Side-chain swaps in a minibinder against a bacterial PC4 domain protein

The target was a bacterial transcriptional coactivator p15 (PC4) C-terminal domain-containing protein.

Target sequence: MSDTKKPAAKVTLYPVTAAIWRNQNPSGVFYSVTFERSFKDDAGKWQSASTFNANDLLLLAKVADQAHSEIFKLRAKDRQADQTDEDAA

Starting binder sequence: SEDEIMALKNFLKQIRKIIRQARRILKAAAKAIKDAKKKDGDDDDDIKAVYKKFGFKNEDDLKLAIQGLAKLERLERRLERELRALEEEEESS

Predicted complex (target, then binder):
Amino acid sequence: MSDTKKPAAKVTLYPVTAAIWRNQNPSGVFYSVTFERSFKDDAGKWQSASTFNANDLLLLAKVADQAHSEIFKLRAKDRQADQTDEDAA
Amino acid sequence: SEDEIMALKNFLKQIRKIIRQARRILKAAAKAIKDAKKKDGDDDDDIKAVYKKFGFKNEDDLKLAIQGLAKLERLERRLERELRALEEEEESS
Repeated sequence: MSDTKKPAAKVTLYPVTAAIWRNQNPSGVFYSVTFERSFKDDAGKWQSASTFNANDLLLLAKVADQAHSEIFKLRAKDRQADQTDEDAA
Repeated sequence: SEDEIMALKNFLKQIRKIIRQARRILKAAAKAIKDAKKKDGDDDDDIKAVYKKFGFKNEDDLKLAIQGLAKLERLERRLERELRALEEEEESS
């Protein structure tokens, strides 16, 4: 509760979402990913699951591929931020 | 770099978990369809019931799910190649 963390990025192709998380340790930054499926329960409420229906597998593959590309984009942004330090003068 | 290696290992772990789930689902579906055909031959209602049990409208949905697993397996192999290349780079420097 006291440590609410937001993902650095999300990739969503309904009902599948990949959340990309920025993690930092003494050796640097790394990005992790989690995958969820959204569904409505019998009461009409939205729920999430970490399991997938067979019908979602092609879409899940597309989301995973896009998440991979997004992680590379985030790493590239981090490298560009380091390279612009020489413009601080 | 160590950071990139850690990120790839984590991503690969998640992809492998998904592939394992997908393989279990599709193996169970394939077995159930094979068993139903063996028992009833071409009884369309029994075959339709098996597809419906796994959330498929028909065989086309199963084919799409198989394509999804194949795409995930290709991504896994790409991630493995990328990880190996980074590990070799780290060993050489």

All structures and outcomes here were computed rather than measured, with each verdict on binding drawn from a score for the predicted interface.

Step 1. The binder swaps G55L, in a loop, and L75Y, in helix 3, sharply reduced predicted binding relative to the starting design. Leucine kept the backbone hydrogen bond to target N55 and added packing against target N53. Tyrosine stayed on target A64 and hydrogen-bonded to its backbone, but exchanged target H68 for D65, while binder E82 lost its hydrogen bond to that histidine. Accommodating the hydroxyl may have been costly, as may losing a flexible glycine. Neither swap was kept.

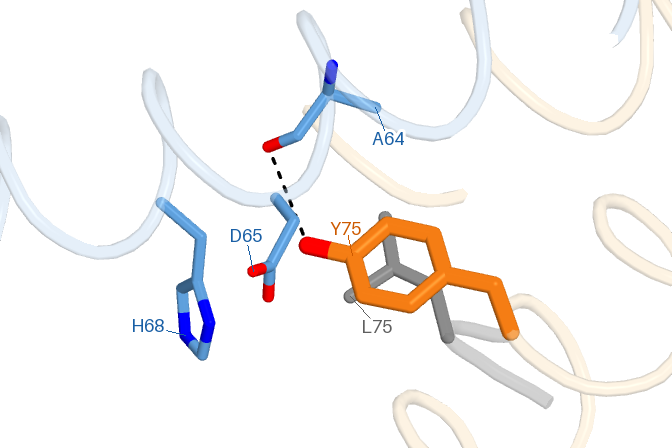
L75Y beside target A64, D65 and H68, with the old side chain gray, the new one orange and the target's residues blue. The close-ups each come from a single predicted structure, whose polar contacts are dashed; the text goes by what most predictions agree on, which may be fewer bonds.

Step 2. With L26W in helix 1, predicted affinity fell. The leucine had rested against target L57, whereas tryptophan found no stable partner. The indole was probably too bulky to reproduce that leucine-to-leucine fit, and the starting design remained the running best.

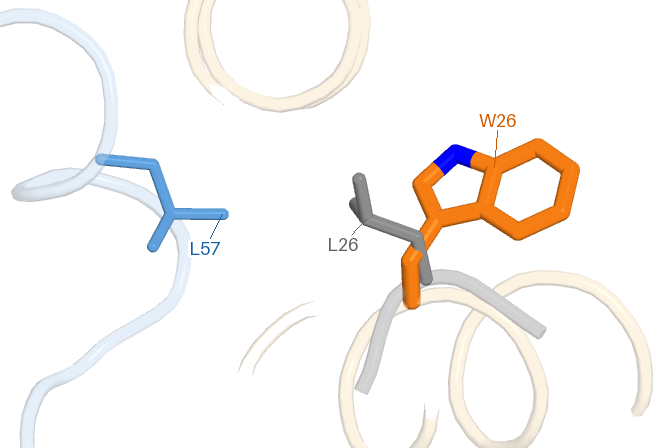
L26W shown with target L57.

Step 3. Combining N10Q in helix 1 with L75W gave a design far less likely to bind, by the model. Originally the asparagine lay against target S32, and the leucine against target A64 and H68. The variant could not be placed reliably on the target, so there were no new contacts to interpret. Crowding by tryptophan was plausible, but the longer glutamine could also have contributed. Both were dropped.

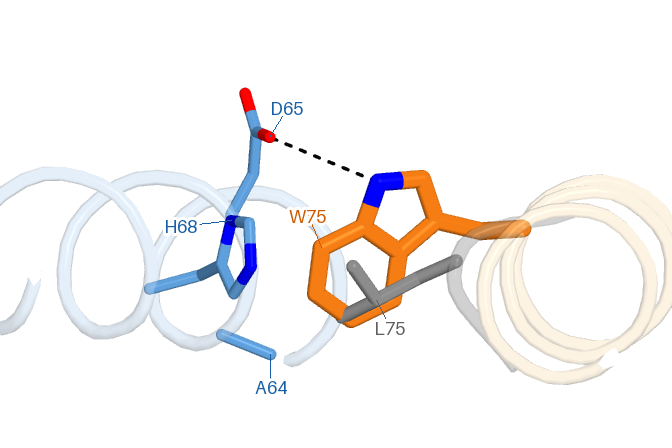
L75W with target A64, D65 and H68.

Step 4. I15F, in helix 1, left predicted binding about unchanged and was not retained. Isoleucine had touched target F35, while phenylalanine reached target A64 instead. Contacts also appeared elsewhere, including binder Q21 against target T51. One hydrophobic contact seemed to have replaced another without net benefit.

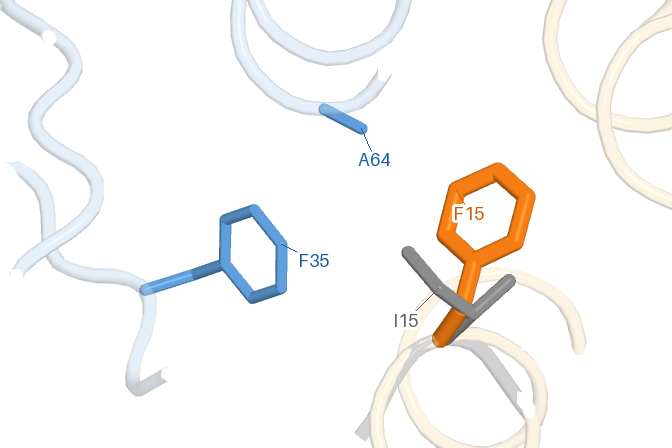
I15F alongside target F35 and A64.

Step 5. The helix 3 pair L72I and E82R was roughly level with the running best by the score. Isoleucine preserved the packing on target A61 and extended it to target L60, but arginine gave up the glutamate's hydrogen bond to target H68. A gain and a loss may have cancelled, or both may have mattered little. The starting design stayed in place.

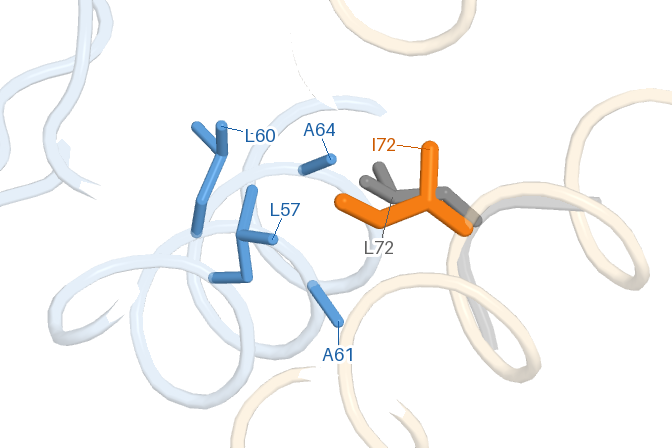
L72I among target L57, L60, A61 and A64.

Step 6. F11W in helix 1, together with G55L, was expected to hurt binding. Tryptophan retained the phenylalanine's contacts with target V33, F35, A67 and H68 and added target I71. The loop leucine again reached target N53, while binder K71 came away from target L58. The added contacts did not explain the decline, although strain from the larger ring or from replacing glycine was possible. The pair was discarded.

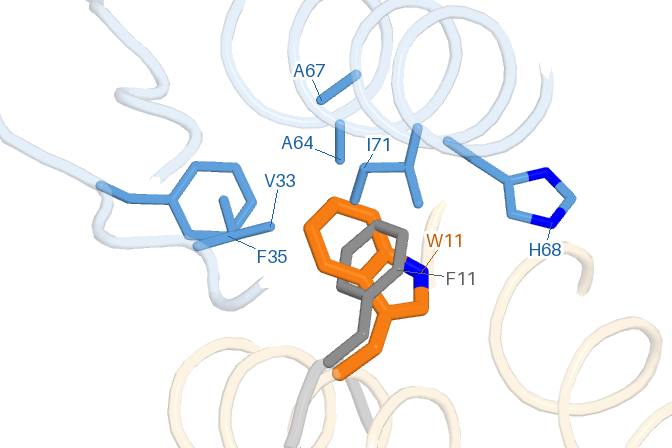
F11W with target V33, F35, A64, A67, H68 and I71.

Step 7. When F11R was paired with D61L in helix 3, predicted affinity fell steeply, and neither was kept. No dependable bound arrangement emerged. The aspartate had made no persistent contact, whereas the phenylalanine had bridged the target's strand and helix. Putting a charge into that largely nonpolar site was the likelier cause, though the swaps were not tested separately.

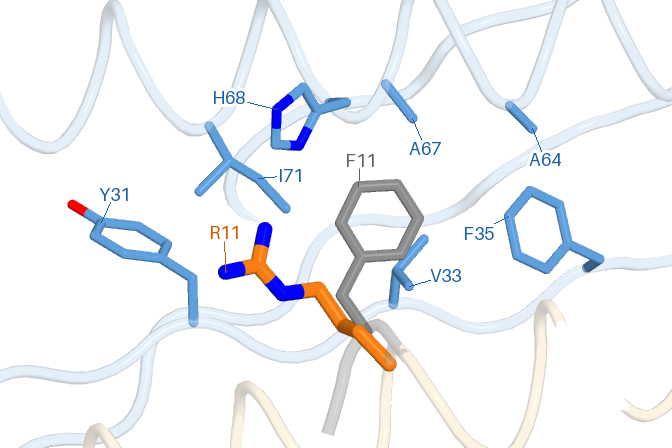
F11R with target residues including V33, F35, A67 and H68.

Step 8. L75F alone improved predicted binding and became the running best. Phenylalanine held the leucine's contacts with target A64 and H68 and added target D65. Elsewhere, binder N10 gained a hydrogen bond to the backbone of target V33, binder F11 reached target A64, and binder E4 formed a salt bridge with target R75. A plain ring apparently covered this helix face well, without tyrosine's hydroxyl or tryptophan's bulk, although those two had been tried only alongside other swaps.

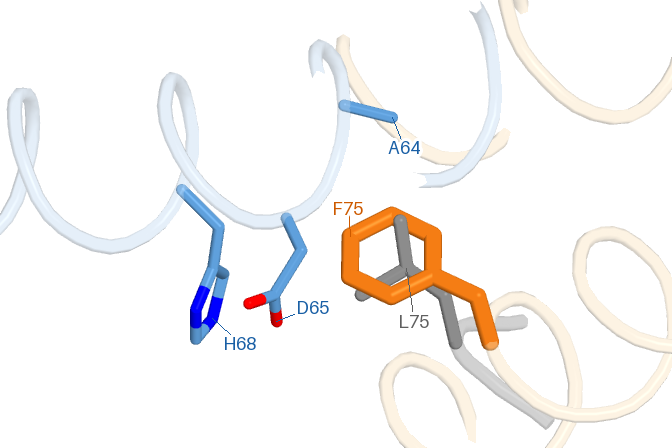
L75F next to target A64, D65 and H68.

Step 9. Adding S1L at the binder's N-terminus and N10L made the design inferior by the score, so both were set aside. Position 1 had no lasting contact before or after. At position 10, leucine lay against target F30, abandoning the asparagine's packing on target S32 and its hydrogen bond to the backbone of target V33. This suggested that the strand's exposed backbone preferred a polar partner.

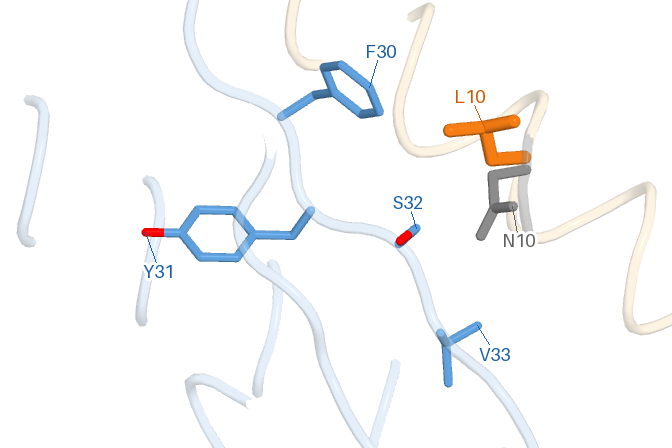
N10L with target F30, Y31, S32 and V33.

Step 10. With D3G and I25L, both in helix 1, predicted affinity rose, and the pair joined L75F in the running best. Leucine settled against target A54, which isoleucine had only grazed. Glycine gave up most of the aspartate's contact with target V29, and binder E4 lost its salt bridges to target R75 and R79, so those appeared dispensable. The benefit could have come from leucine's fit, a more flexible helix start, or both.

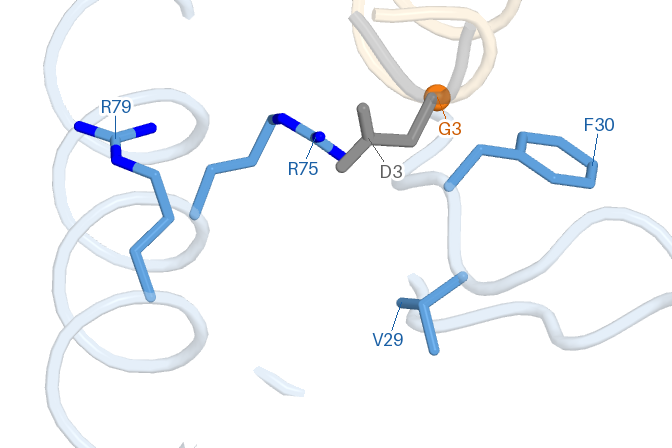
D3G shown with target V29, F30, R75 and R79.

Step 11. D40F, in a binder loop, made essentially no difference to predicted binding and was not adopted. Neither aspartate nor phenylalanine engaged the target, so the added hydrophobic surface presumably had nothing to bury itself against.

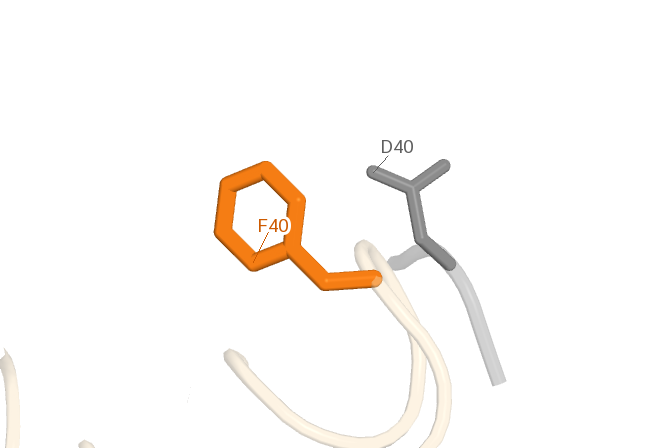
D40F, with no target residue near enough to be drawn.

Step 12. D61E and Q67K, in helix 3, left predicted affinity about where it was. The longer glutamate turned a marginal contact with target N55 into a hydrogen bond, and lysine leaned on target L58, which glutamine had only brushed. The cost of ordering these flexible side chains may have offset their new contacts. Neither was carried forward.

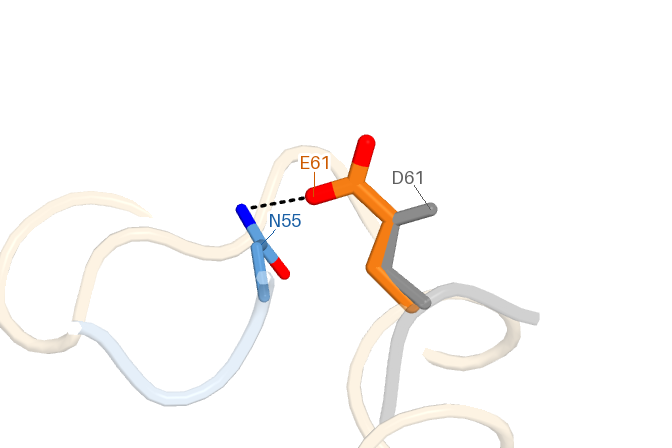
D61E beside target N55.

Step 13. Q14L in helix 1, combined with D61N, greatly reduced predicted binding and was rejected. Leucine lay on target V33 and F35 just as glutamine had, and position 61 remained at the fringe of target N55. The visible loss was one helical turn from position 14, where binder N10 no longer touched target S32 or bonded to the backbone of target V33. The glutamine may have supported that polar arrangement, though an effect of removing the charge at position 61 could not be excluded.

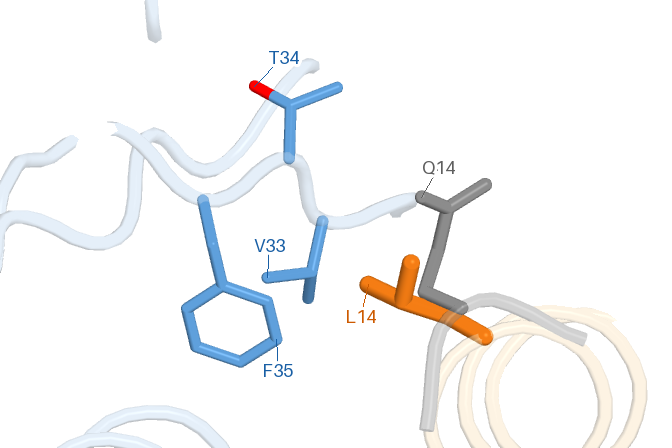
Q14L with target V33, T34 and F35.

Step 14. The loop swap F56L and the helix 3 swap L86A were together superior by the score, and both entered the running best. Leucine kept the phenylalanine's contacts with target A54 and N55, while position 86 stayed off the interface. Binder L25 and L26 picked up target N53 and L57, respectively, and binder L79 left target H68. A smaller loop residue perhaps let helix 1 sit closer, but neither swap could be credited alone.

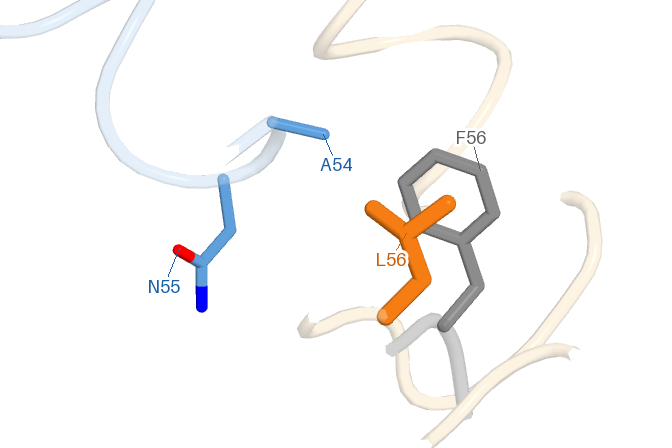
F56L alongside target A54 and N55.

Step 15. F11I and Q21L, in helix 1, made the design less likely to bind, by the model, and were dropped. Phenylalanine had spanned target V33, F35, A64, A67, H68 and I71, whereas isoleucine reached only H68 and I71 of that group. Position 21 also lost its faint contact with the target loop from S50 to F52. The simplest reading was that isoleucine was too short to bridge helix and strand.

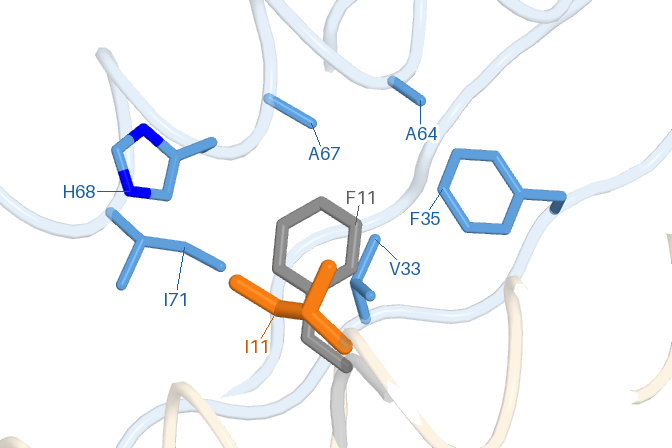
F11I among target V33, F35, A64, A67, H68 and I71.

Step 16. After L56I, predicted binding was effectively unchanged. Isoleucine merely skimmed target A54 and N55, where leucine had been in firm contact. Close packing by this loop side chain therefore seemed unnecessary, and the running best kept its leucine.

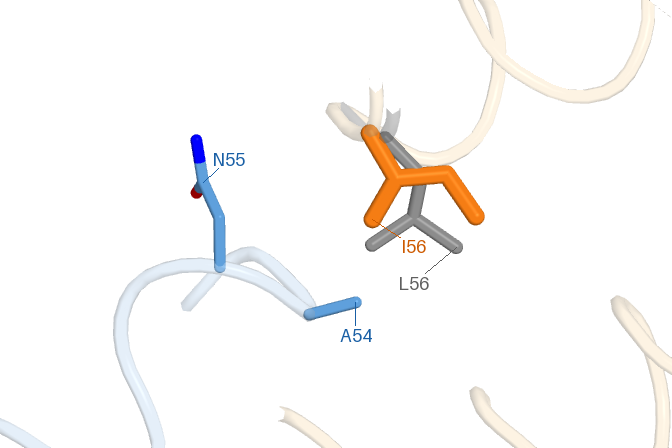
L56I next to target A54 and N55.

Step 17. A7L in helix 1 and L72M in helix 3 were together expected neither to help nor to hurt. Leucine made real contact with target Y31, I71 and F72, where alanine had hardly reached the surface, and methionine preserved the packing on target L60 and A61. However, binder L8 lost target F72 and binder F11 lost target A67, suggesting that packing had simply been redistributed. The swaps were not retained.

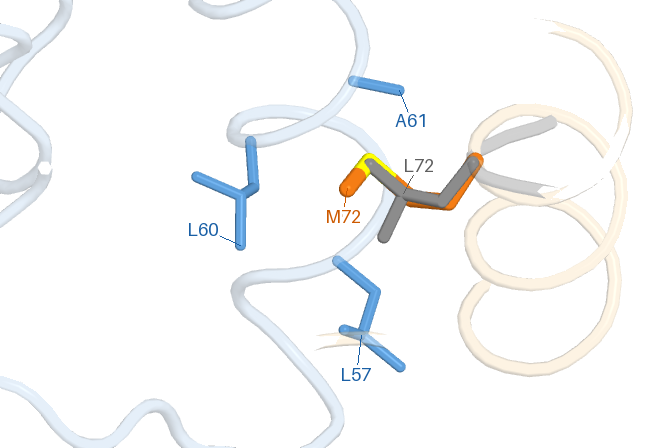
L72M with target L57, L60 and A61.

Step 18. Q21H in helix 1 with L64I in helix 3 was comparable to the running best by the score and did not replace it. Histidine, like glutamine, made only glancing contact with target T51 and F52, and isoleucine took over the leucine's place against target L58. Binder L56 slipped off target N55 at no evident cost.

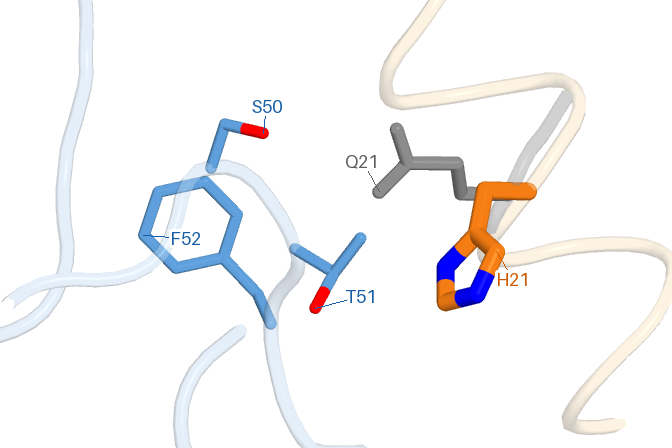
Q21H shown with target S50, T51 and F52.

The best design overall came from step 14 and carried D3G, I25L, F56L, L75F and L86A. It was far superior to the start by the score, and its interface was predicted with confidence.

Final binder sequence: SEGEIMALKNFLKQIRKIIRQARRLLKAAAKAIKDAKKKDGDDDDDIKAVYKKFGLKNEDDLKLAIQGLAKLERFERRLERELRAAEEEEESS

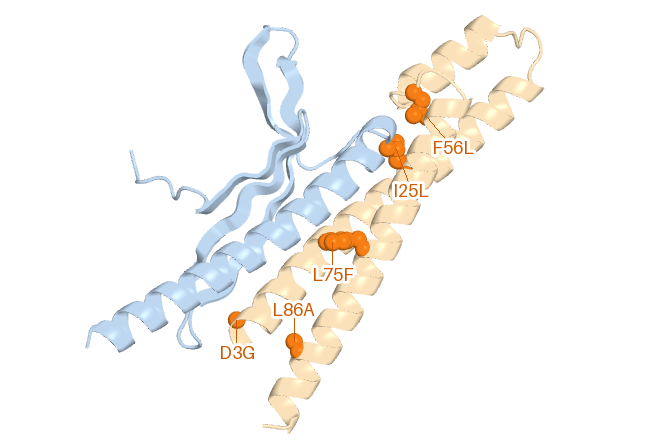
The whole final complex, with the target pale blue, the binder pale orange and the side chains that differ from the start as orange spheres.

The predictions favored a binder that laid two helices over the target's nonpolar strand and helix surface, with phenylalanine at binder positions 11 and 75. F11 bridged target V33 and F35 to the helix around target A67, while F75, the only swap to improve predicted binding on its own, covered target A64, D65 and H68. Aliphatic binder residues continued the interface, with I15 and I18 on target F35, L25 on target A54, L26 on target L57, and L72 on target L60 and A61. Binder position 72 tolerated isoleucine or methionine, and either leucine or isoleucine served at 56.

Beside the target strand, the predictions favored keeping the binder amides N10 and Q14, with N10 bonding to the backbone of target V33. The best design also retained the backbone hydrogen bond from binder G55 to target N55, and the polar links from binder R78 and E82 to target D65 and H68.

The binder choices to avoid were tryptophan at 26 and, with the caution that they came in pairs, arginine, isoleucine or tryptophan at 11, tyrosine or tryptophan at 75, glutamine at 10, and leucine at 10, 14 or 55. Extra peripheral contacts often left predicted affinity unchanged, as did a hydrophobic residue placed away from the target.